The binder covers a mostly helical surface on a FUR family transcriptional regulator from Lachnospiraceae. Several arginines lie toward one side, tyrosines, methionines and lysines lie toward the other, and loops complete the site.

Target sequence, possibly one domain of the protein: MSSEQVIDRLKDNGCRITKQRRLIVDVIMGNDHSSCKDIYYQVMAKDKTVGMATVYRMIRVLEDIGVVNRIDMIEINNE

Starting antibody Fv: VH: QVQLVQSGAEVKKPGASVKVSCKAFGYTFDDGLTHWVRQAPGQGLEWVGWIDTEFGTTNYAQKFQGRVTMTRDTSISTAYMELSRLRSDDTAVYYCARQDEDEGNIYIWGQGTMVTVSS VL: DIQMTQSPSSVSASVGDRVTIACRASESIVFNVNWYQQRPGKAPQLLIYAADILASGVPSRFSGSGSGTDFTLTINSLQPEDFATYYCQQQFGLELTFGGGTKLEIK

The two are predicted to dock like this:
């Protein structure tokens, strides 16, 4: 699933798309089997004003809509 | 700009519950996090948890897990924190604070709500 | 969770002085520290976020520095309104934590 497909799915579920949310989605989709902390490190390298809480809330949203699975690590759902 | 106005002071007995409200004034209530932070008399700041006012998801400090519930009502731009099974060491001023997603920092604080728990 | 150790617990200073307050995290938090000022009887107010970014409306005599585990808040040319308690706070972990506070008193 591409980042653009994920963005469309978020919009379809009523999620506003901000610059920070798009950045987080792009990082997540490029990092299968990464931890939440690893995702955060990559996000903040690009935008240091993004906090861990913001990353965590987006991971929770993506999990709720079936894009990712959280089993000790973020796993991209290819099914 | 967002202004946060909290409910008034509460006096409770041990074992009771308290529910504190935090009303946002402004149209940006549902694009960030509302934190709850408490301060016992003469003590420092202690984080209780946050609620995502857009999605309703929560994250609580381990110390309060099982005793705290955070909710919100987006139709009236109001967040709530309920703390149950109160004990005397829960006596504190309880603050709500907004973290704006775009800035990623805790920006605006409510005036605080004093909760006194006495036998 | 991530412990924040703040020092000193109190400091006495005069108007015009330069004051430095330190905060140390129990593990690297990169630059995920905020600084707050709390005047007696008032809610905290944000001064610095992301270790060194001045919040809107905060006087330029306030500055922050550091990364990793060691952070400082510096107040240049102390003013009468700066006598308050200062807190550092980390937001790297899922649970936010505050330092114990530094009370800045008039000498």
């Amino acid at each position: 699933m591409s980042s653009e497909q994920v963005i469309d799915r978020l919009k379809d579920n009523g999620c506003r798309i901000t610059k920070q949310r798009r950045l987080i989605v792009d990082v997540i989709m490029g990092n299968d089997h990464s931890s939440c902390k690893d995702i955060y490190y990559q996000v903040m390298a690009k935008d240091k004003t993004v906090g861990m809480a913001t990353v965590y809330r987006m991971i929770r949203v993506l999990e709720d809509i079936g894009v990712v699975n959280r089993i000790d690590m973020i796993e991209i759902n290819n099914e | 700009q967002v202004q946060l106005v909290q409910s008034g002071a509460e006096v409770k007995k041990p074992g009771a519950s308290v529910k504190v409200s935090c009303k946002a004034f402004g149209y940006t209530f549902d694009d960030g996090l509302t934190h709850w932070v408490r301060q016992a008399p003469g003590q420092g700041l202690e984080w209780v948890g946050w609620i995502d006012t857009e999605f309703g998801t929560t994250n609580y400090a381990q110390k309060f897990q099982g005793r705290v519930t955070m909710t919100r009502d987006t139709s009236i731009s109001t967040a709530y924190m309920e703390l149950s099974r109160l004990r005397s060491d829960d006596t504190a001023v309880y603050y709500c604070a907004r973290q704006d997603e775009d800035e990623g920092n805790i920006y605006i604080w409510g005036q605080g709500t004093m909760v006194t728990v006495s036998s | 969770d991530i412990q924040m150790t703040q020092s000193p617990s109190s400091v006495s200073a005069s108007v015009g002085d330069r004051v430095t307050i330190a905060c140390r995290a129990s593990e690297s938090i990169v630059f995920n520290v905020n600084w707050y000022q709390q005047r007696p009887g008032k809610a905290p107010q944000l001064l610095i976020y992301a270790a060194d970014i001045l919040a809107s409306g905060v006087p330029s005599r306030f500055s922050g520095s550091g990364s990793g585990t060691d952070f400082t808040l510096t107040i240049n040319s102390l003013q009468p309104e700066d006598f308050a308690t200062y807190y550092c706070q980390q937001q790297f972990g899922l649970e936010l934590t505050f330092g114990g506070g530094t009370k800045l008193e008039i000498k």

All structures and binding outcomes here come from prediction, and none has been measured. Binder residues are marked VH or VL and numbered sequentially along each chain; unmarked residues belong to the target. Each mutant is built on and compared with the baseline, the best design so far.

## VH Leu33 to Asp and VH Trp50 to Val

With VH Leu33 to Asp and VH Trp50 to Val, predicted binding stays about level. VH Asp33 forms a salt bridge with Arg57, but VH Asp52 and VH Glu54 lose theirs, and the small valine gives up the tryptophan's contact with Tyr56. Gains and losses may cancel. The starting design remains the baseline.

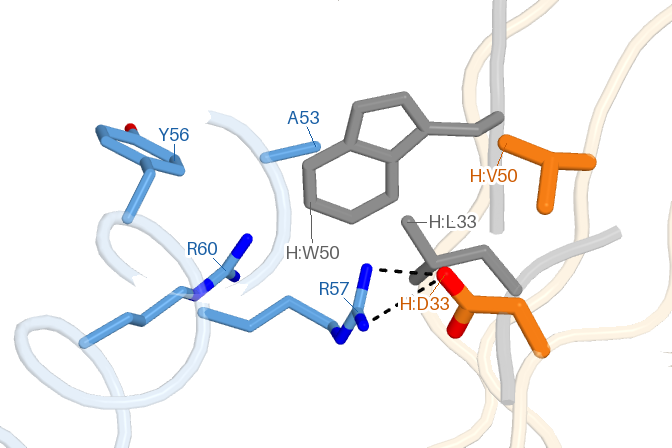
VH Leu33 to Asp and VH Trp50 to Val, with old side chains gray, new ones orange, and target Tyr56, Arg57 and Arg60 blue. Each close-up shows one of several predicted models, with close polar atoms joined by dashes; the description keeps to bonds found in a majority of the models.

## VH Glu101 to Ile and VH Ile106 to Leu

VH Glu101 to Ile and VH Ile106 to Leu make little difference to modelled complex formation. VH Ile101 rests against Arg16 and Arg21 but cannot keep the salt bridges to Arg21 and Arg57. New hydrogen bonds, from VH Gln99 to Thr54 and VH Asp102 to Thr18, may compensate. VH position 106 has no stable contact either way. Neither replacement is kept.

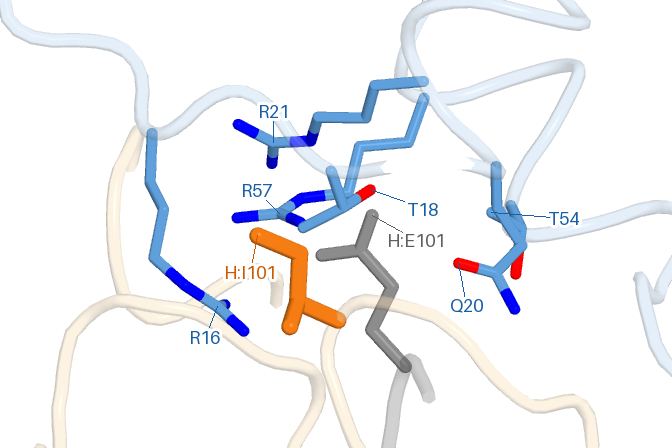
VH Glu101 to Ile near Arg16, Thr18, Arg21 and Arg57.

## VH Thr57 to Glu

According to the prediction, VH Thr57 to Glu makes the binder far better at holding the target. In CDR-H2, threonine only leans on Arg60, whereas glutamate forms a salt bridge with it and a hydrogen bond with Tyr56. Nearby, VH Phe55 settles against Arg60 and Asp64. Pairing the arginine's charge probably outweighs losses such as its hydrogen bond with the VH Thr58 backbone. This mutant becomes the baseline.

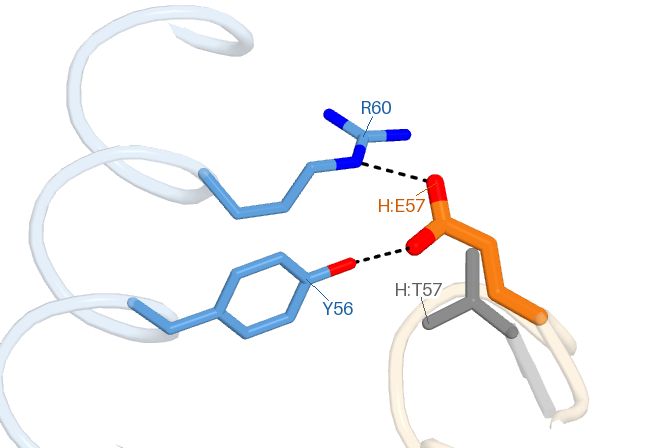
VH Thr57 to Glu beside Tyr56 and Arg60, with the old binder overlaid on the new pose.

## VH Glu101 to Asp and VH Asn105 to Tyr

With VH Glu101 to Asp and VH Asn105 to Tyr, computed engagement wanes. The shorter acid keeps Arg21, exchanges Arg16 for Arg57 and adds a backbone hydrogen bond to Thr54. The tyrosine loses the asparagine's hydrogen bond to the Thr49 backbone, and VH Glu57 releases Tyr56. Neither replacement can be blamed separately, and the baseline stands.

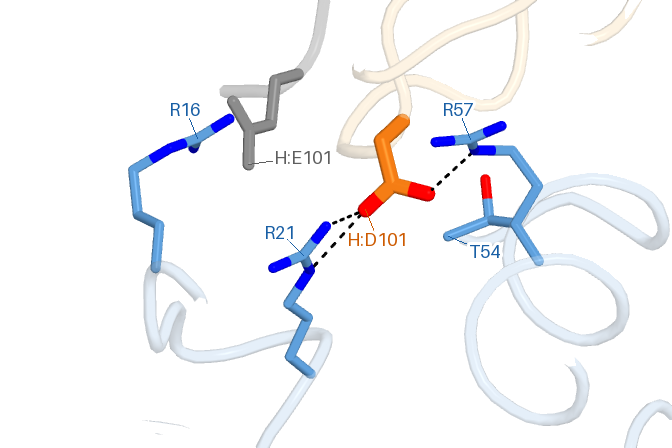
VH Glu101 to Asp among Arg16, Arg21, Thr54 and Arg57.

## VH Phe55 to Trp and VL Ile53 to Asp

A binder carrying VH Phe55 to Trp and VL Ile53 to Asp is expected to bind worse. Phenylalanine lies across Arg60, Val61 and Asp64, while tryptophan only grazes Asp64, suggesting that the larger ring fits poorly. VL Asp53 turns a packing contact with Lys48 into a salt bridge, apparently too little to compensate. Both are dropped.

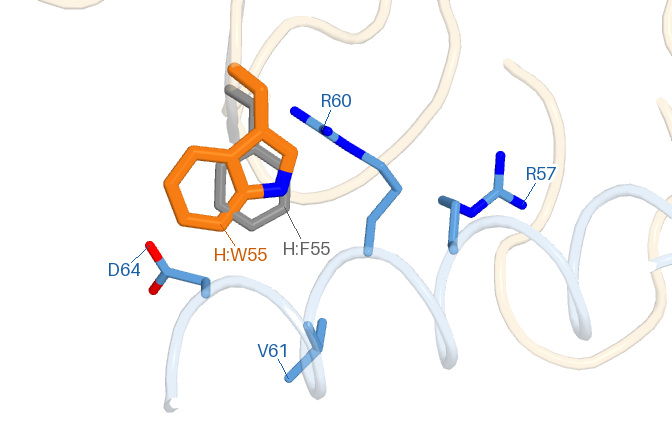
VH Phe55 to Trp beside Arg60, Val61 and Asp64.

## VH Leu33 to Phe and VH Glu57 to Asp

When VH Leu33 to Phe joins VH Glu57 to Asp, predicted binding goes up. Leucine meets only Arg57, but the broader ring also covers Ala53 and Tyr56. The aspartate keeps the Arg60 salt bridge while losing the Tyr56 hydrogen bond. Wider packing is a plausible explanation, though neither replacement is tested alone. Both enter the baseline.

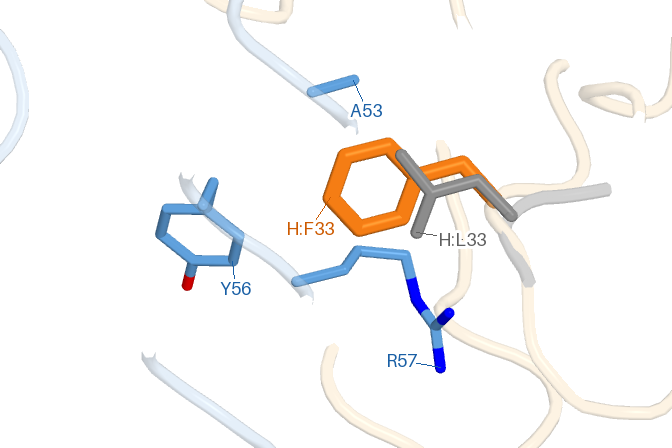
VH Leu33 to Phe beside Ala53, Tyr56 and Arg57.

## VH Phe55 to Tyr and VL Phe31 to Pro

VH Phe55 to Tyr and VL Phe31 to Pro bring a large loss in modelled complex formation. Tyrosine keeps Arg60 but leaves Val61 and Asp64. Proline just brushes Lys48, where the VL ring covers both Met44 and Lys48. Thinner packing on both sides of the site probably explains the fall, and the baseline is unchanged.

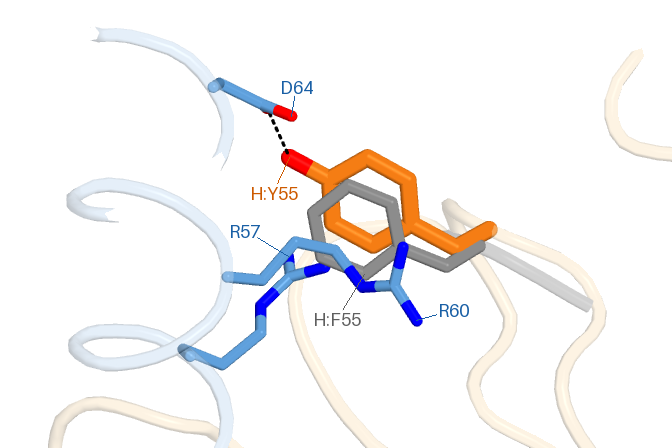
VH Phe55 to Tyr near Arg57, Arg60 and Asp64, with the old binder overlaid on the new pose.

## VH Glu103 to Gly

The prediction is that VH Glu103 to Gly leaves the binder worse at holding the target, so it is not kept. Glutamate only skims Gln20 and Thr49, and glycine makes no lasting contact, so the contacts explain little. Lost negative charge near a basic surface, or a more flexible CDR-H3, could contribute.

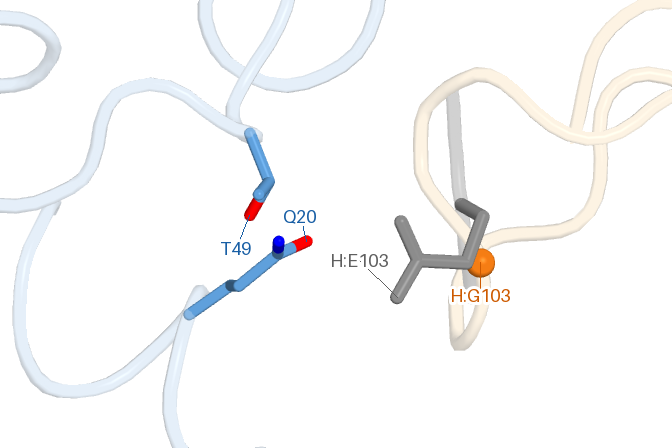
VH Glu103 to Gly near Gln20 and Thr49.

## VL Leu94 to Gln

Computed engagement by the VL Leu94 to Gln mutant falls sharply. This CDR-L3 leucine sits against Met52, Ala53 and Tyr56, and glutamine holds none of them. VH Phe33 also slips off Tyr56. A polar amide seems ill suited to this largely nonpolar patch, and the baseline keeps its leucine.

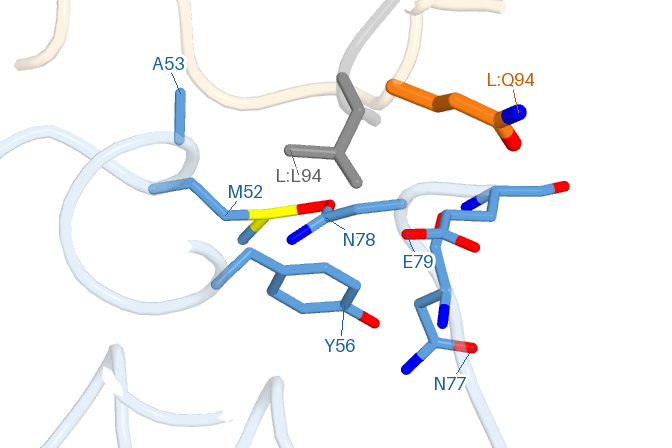
VL Leu94 to Gln with Met52, Ala53, Tyr56 and the target's C-terminal residues.

## VL Phe31 to Glu

VL Phe31 to Glu is expected to weaken binding. Glutamate stays against Lys48 and adds a salt bridge to it, but abandons Met44. An ion pair with a flexible lysine may be worth less here than a ring against methionine. The phenylalanine stays.

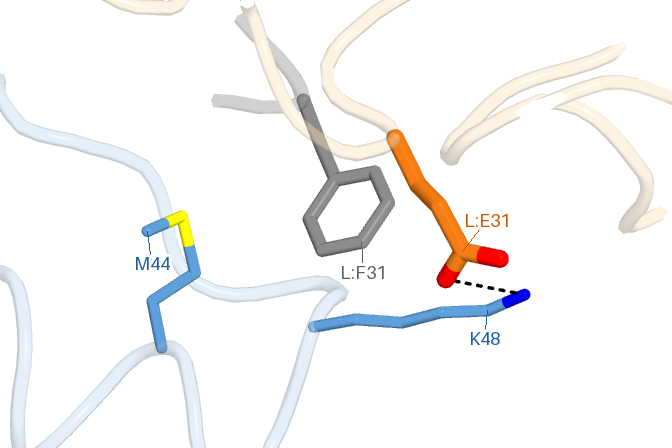
VL Phe31 to Glu beside Met44 and Lys48.

## VH Asp57 to Glu and VL Ile53 to Lys

With VH Asp57 to Glu and VL Ile53 to Lys, predicted binding goes down. The glutamate hydrogen-bonds to Tyr56 but this time lacks the Arg60 salt bridge. VL position 53 shifts from Lys48 to Thr49, perhaps through repulsion between the lysines, and VL Phe31 loses Met44. Either replacement could be responsible, and neither is retained.

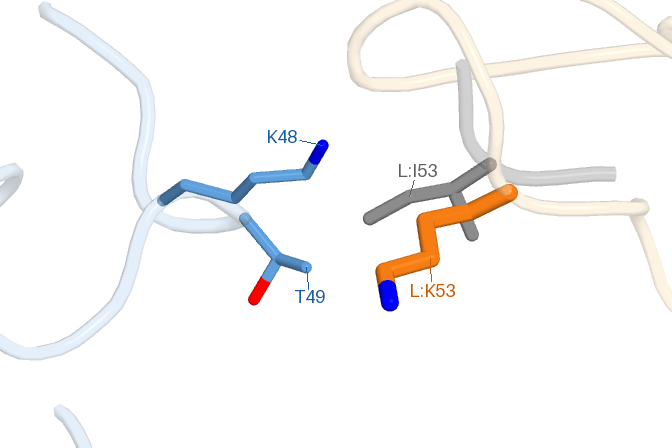
VL Ile53 to Lys near Lys48 and Thr49.

## VH Phe55 to Tyr and VH Asn105 to Ile

For VH Phe55 to Tyr with VH Asn105 to Ile, the modelled consequence is a large loss of binding. Tyrosine again holds Arg60 without Val61 or Asp64, and the isoleucine side chain cannot hydrogen-bond to the Thr49 backbone. The recurring packing loss casts suspicion on the added hydroxyl without isolating it. The baseline stands.

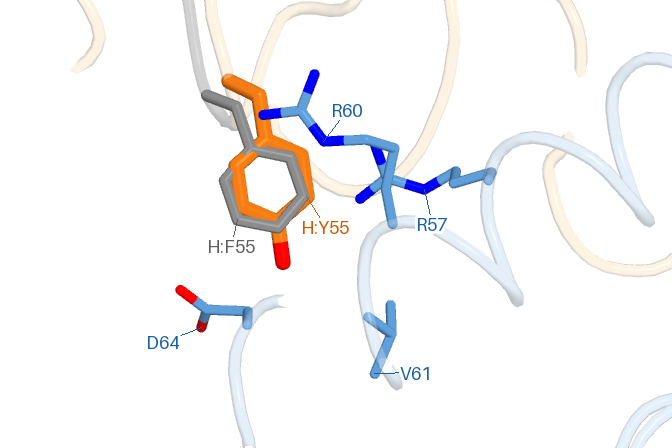
VH Phe55 to Tyr with Arg57, Arg60, Val61 and Asp64.

## VH Asn105 to Arg

According to the prediction, VH Asn105 to Arg leaves the binder about as good at holding the target, and it is not adopted. Arginine finds no stable partner, so the Thr49 backbone hydrogen bond disappears. That bond seems dispensable, or is offset as VH Glu103 meets Thr49 and VH Glu101 gains a backbone hydrogen bond to Thr54.

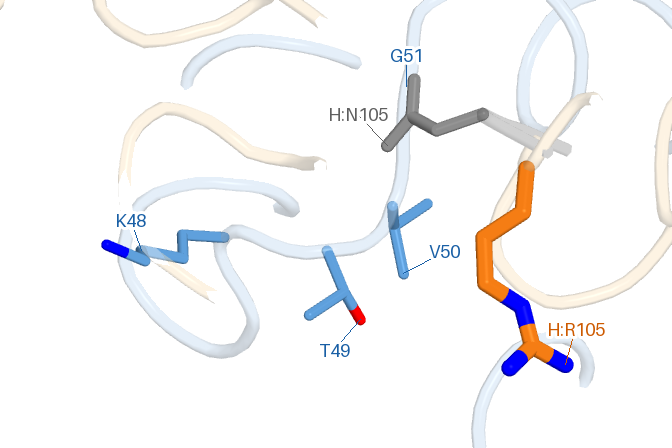
VH Asn105 to Arg beside the loop from Lys48 to Gly51.

## VH Phe33 to Ser and VH Gly104 to Phe

With VH Phe33 to Ser and VH Gly104 to Phe, computed engagement drops steeply, and both are discarded. The mutant cannot be placed reliably on the target, so its contacts are unknown. Serine removes the ring covering Ala53, Tyr56 and Arg57, and phenylalanine might crowd the spot where glycine approaches Thr54.

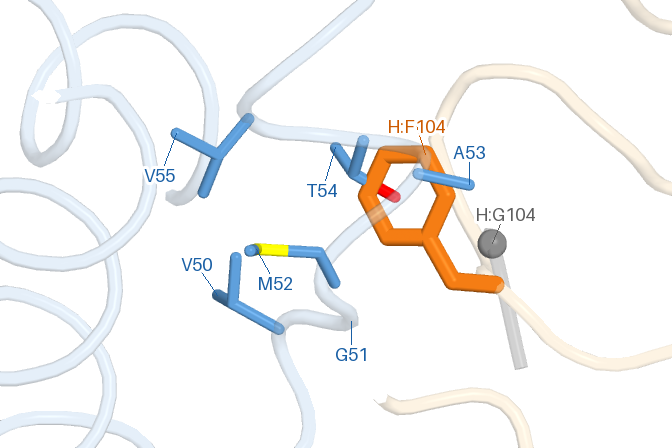
VH Gly104 to Phe near Val50 through Val55, with the mutant overlaid on the baseline pose.

## VH Phe55 to Tyr and VH Asp102 to Lys

Together, VH Phe55 to Tyr and VH Asp102 to Lys are expected to make binding far worse. Tyrosine keeps Arg60 and Val61 here, losing Asp64. Lysine removes the salt bridge to Arg16 and brings positive charge toward an arginine cluster, which is probably unfavorable. Their shares cannot be separated, and neither is kept.

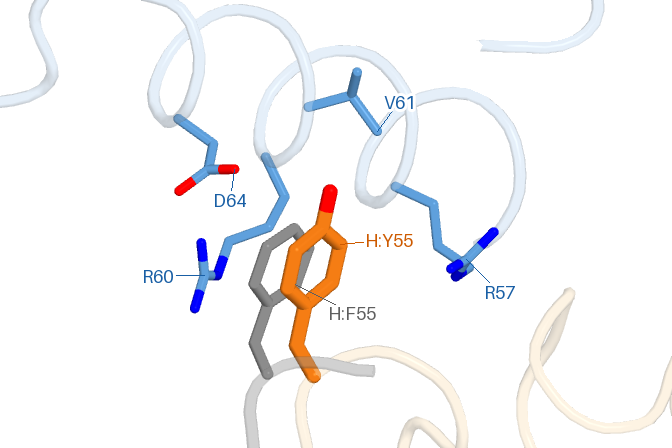
VH Phe55 to Tyr near Arg57, Arg60, Val61 and Asp64.

## VL Asn32 to Gln

With VL Asn32 to Gln, predicted binding stays roughly where it is. The longer amide keeps the Tyr40 hydrogen bond, lies against Tyr40 and Met44, and hydrogen-bonds to the Lys48 backbone, while VH Asn105 releases Thr49. The richer contacts bring no clear benefit, and asparagine remains in the baseline.

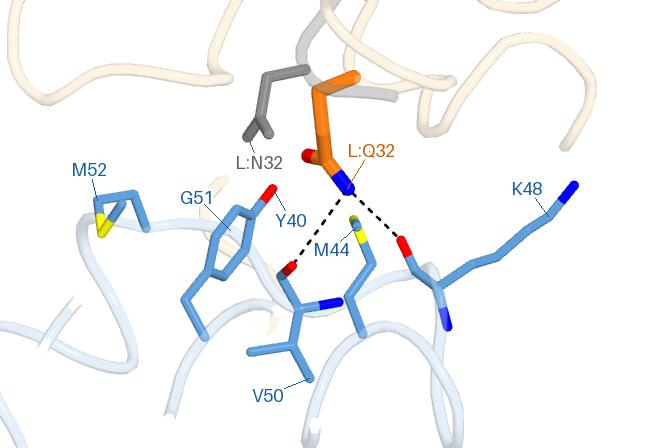
VL Asn32 to Gln among Tyr40, Met44 and Lys48.

## VH Phe55 to Glu and VL Ala50 to Trp

VH Phe55 to Glu and VL Ala50 to Trp carry a heavy cost in modelled complex formation and are set aside. No dependable pose emerges, so any explanation is tentative. Glutamate removes the ring spanning Arg60, Val61 and Asp64, and tryptophan may be too bulky where alanine lightly meets Lys48.

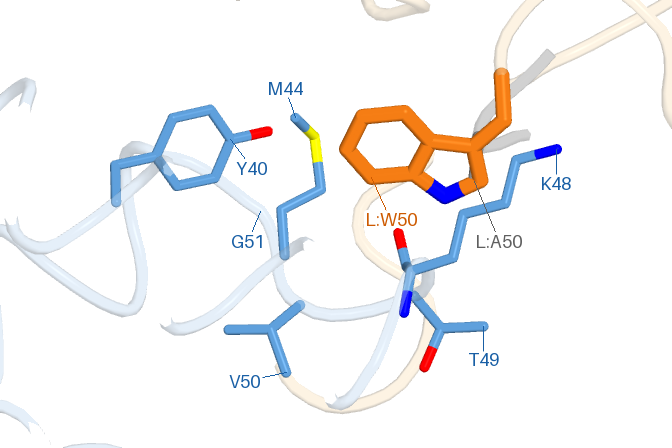
VL Ala50 to Trp with Tyr40, Met44, Lys48 and Thr49.

## VH Asp30 to Thr and VH Glu101 to Asp

In the prediction, VH Asp30 to Thr and VH Glu101 to Asp make the binder better at holding the target. VH position 30, previously without a stable contact, gains a backbone hydrogen bond to Arg57. VH Asp101 keeps the Arg21 salt bridge, adds one to Arg57 and makes a backbone hydrogen bond to Thr54, while VH Asp31 also pairs with Arg21. VH Asp101 fares worse in the earlier mutant with VH Tyr105, so context appears to matter and credit goes to the pair. Both enter the baseline.

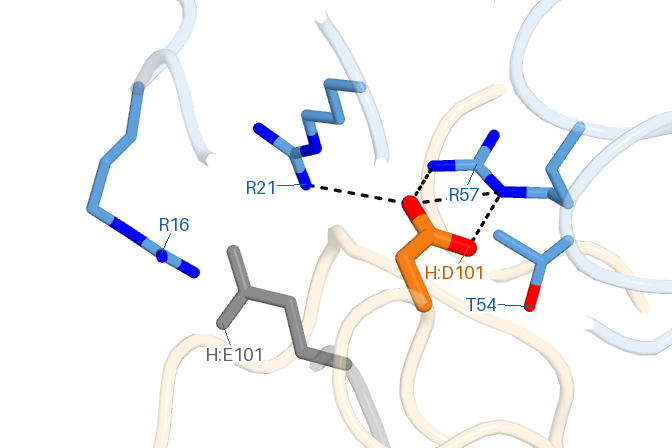
VH Glu101 to Asp beside Arg16, Arg21, Thr54 and Arg57.

## The best design and what the target favors

The best design carries VH Asp30 to Thr, VH Leu33 to Phe, VH Thr57 to Asp and VH Glu101 to Asp, with VL unchanged. It is predicted to bind far better than the start, with moderate confidence in its modelled interface.

Its sequence: VH: QVQLVQSGAEVKKPGASVKVSCKAFGYTFTDGFTHWVRQAPGQGLEWVGWIDTEFGDTNYAQKFQGRVTMTRDTSISTAYMELSRLRSDDTAVYYCARQDDDEGNIYIWGQGTMVTVSS VL: DIQMTQSPSSVSASVGDRVTIACRASESIVFNVNWYQQRPGKAPQLLIYAADILASGVPSRFSGSGSGTDFTLTINSLQPEDFATYYCQQQFGLELTFGGGTKLEIK

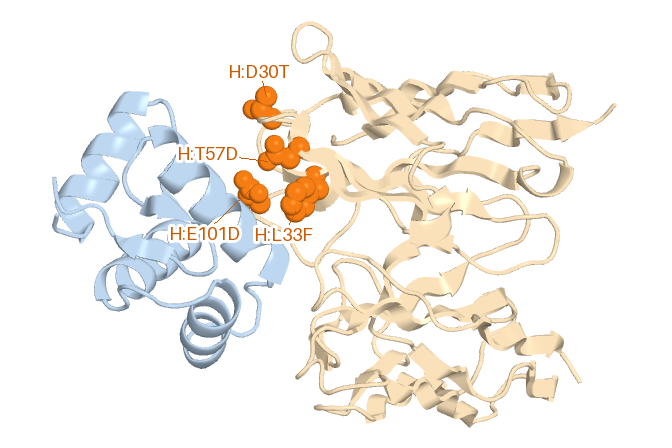
The whole final complex, with the target pale blue, the binder pale orange and side chains that differ from the start as orange spheres.

The predictions favor acids facing the target's arginines: VH Asp57 at Arg60, VH Asp52 and VH Glu54 at Arg57, and VH Asp31, VH Asp101 and VH Asp102 around Arg21 and its neighbors. Acids do not help everywhere, since another at Arg57 may only displace existing partners, and neither mutant adding a Lys48 salt bridge improves predicted binding.

They also favor nonpolar side chains at four places: VH Phe33 and VL Leu94 around Ala53 and Tyr56, VH Phe55 across Arg60, Val61 and Asp64, and VL Phe31 on Met44 and Lys48. Single replacements support the two VL positions. Every mutant altering VH Phe55 fares worse, though each carries a second change. There is more latitude at VL Asn32, which accepts glutamine, and VH Asn105, which accepts arginine.

On this computed evidence, avoid polar replacements at the packing positions and glycine at VH position 103. The paired mutants also suggest caution with lysine facing Arg16 or Lys48, and with added bulk at VH Phe55, VH Gly104 or VL Ala50.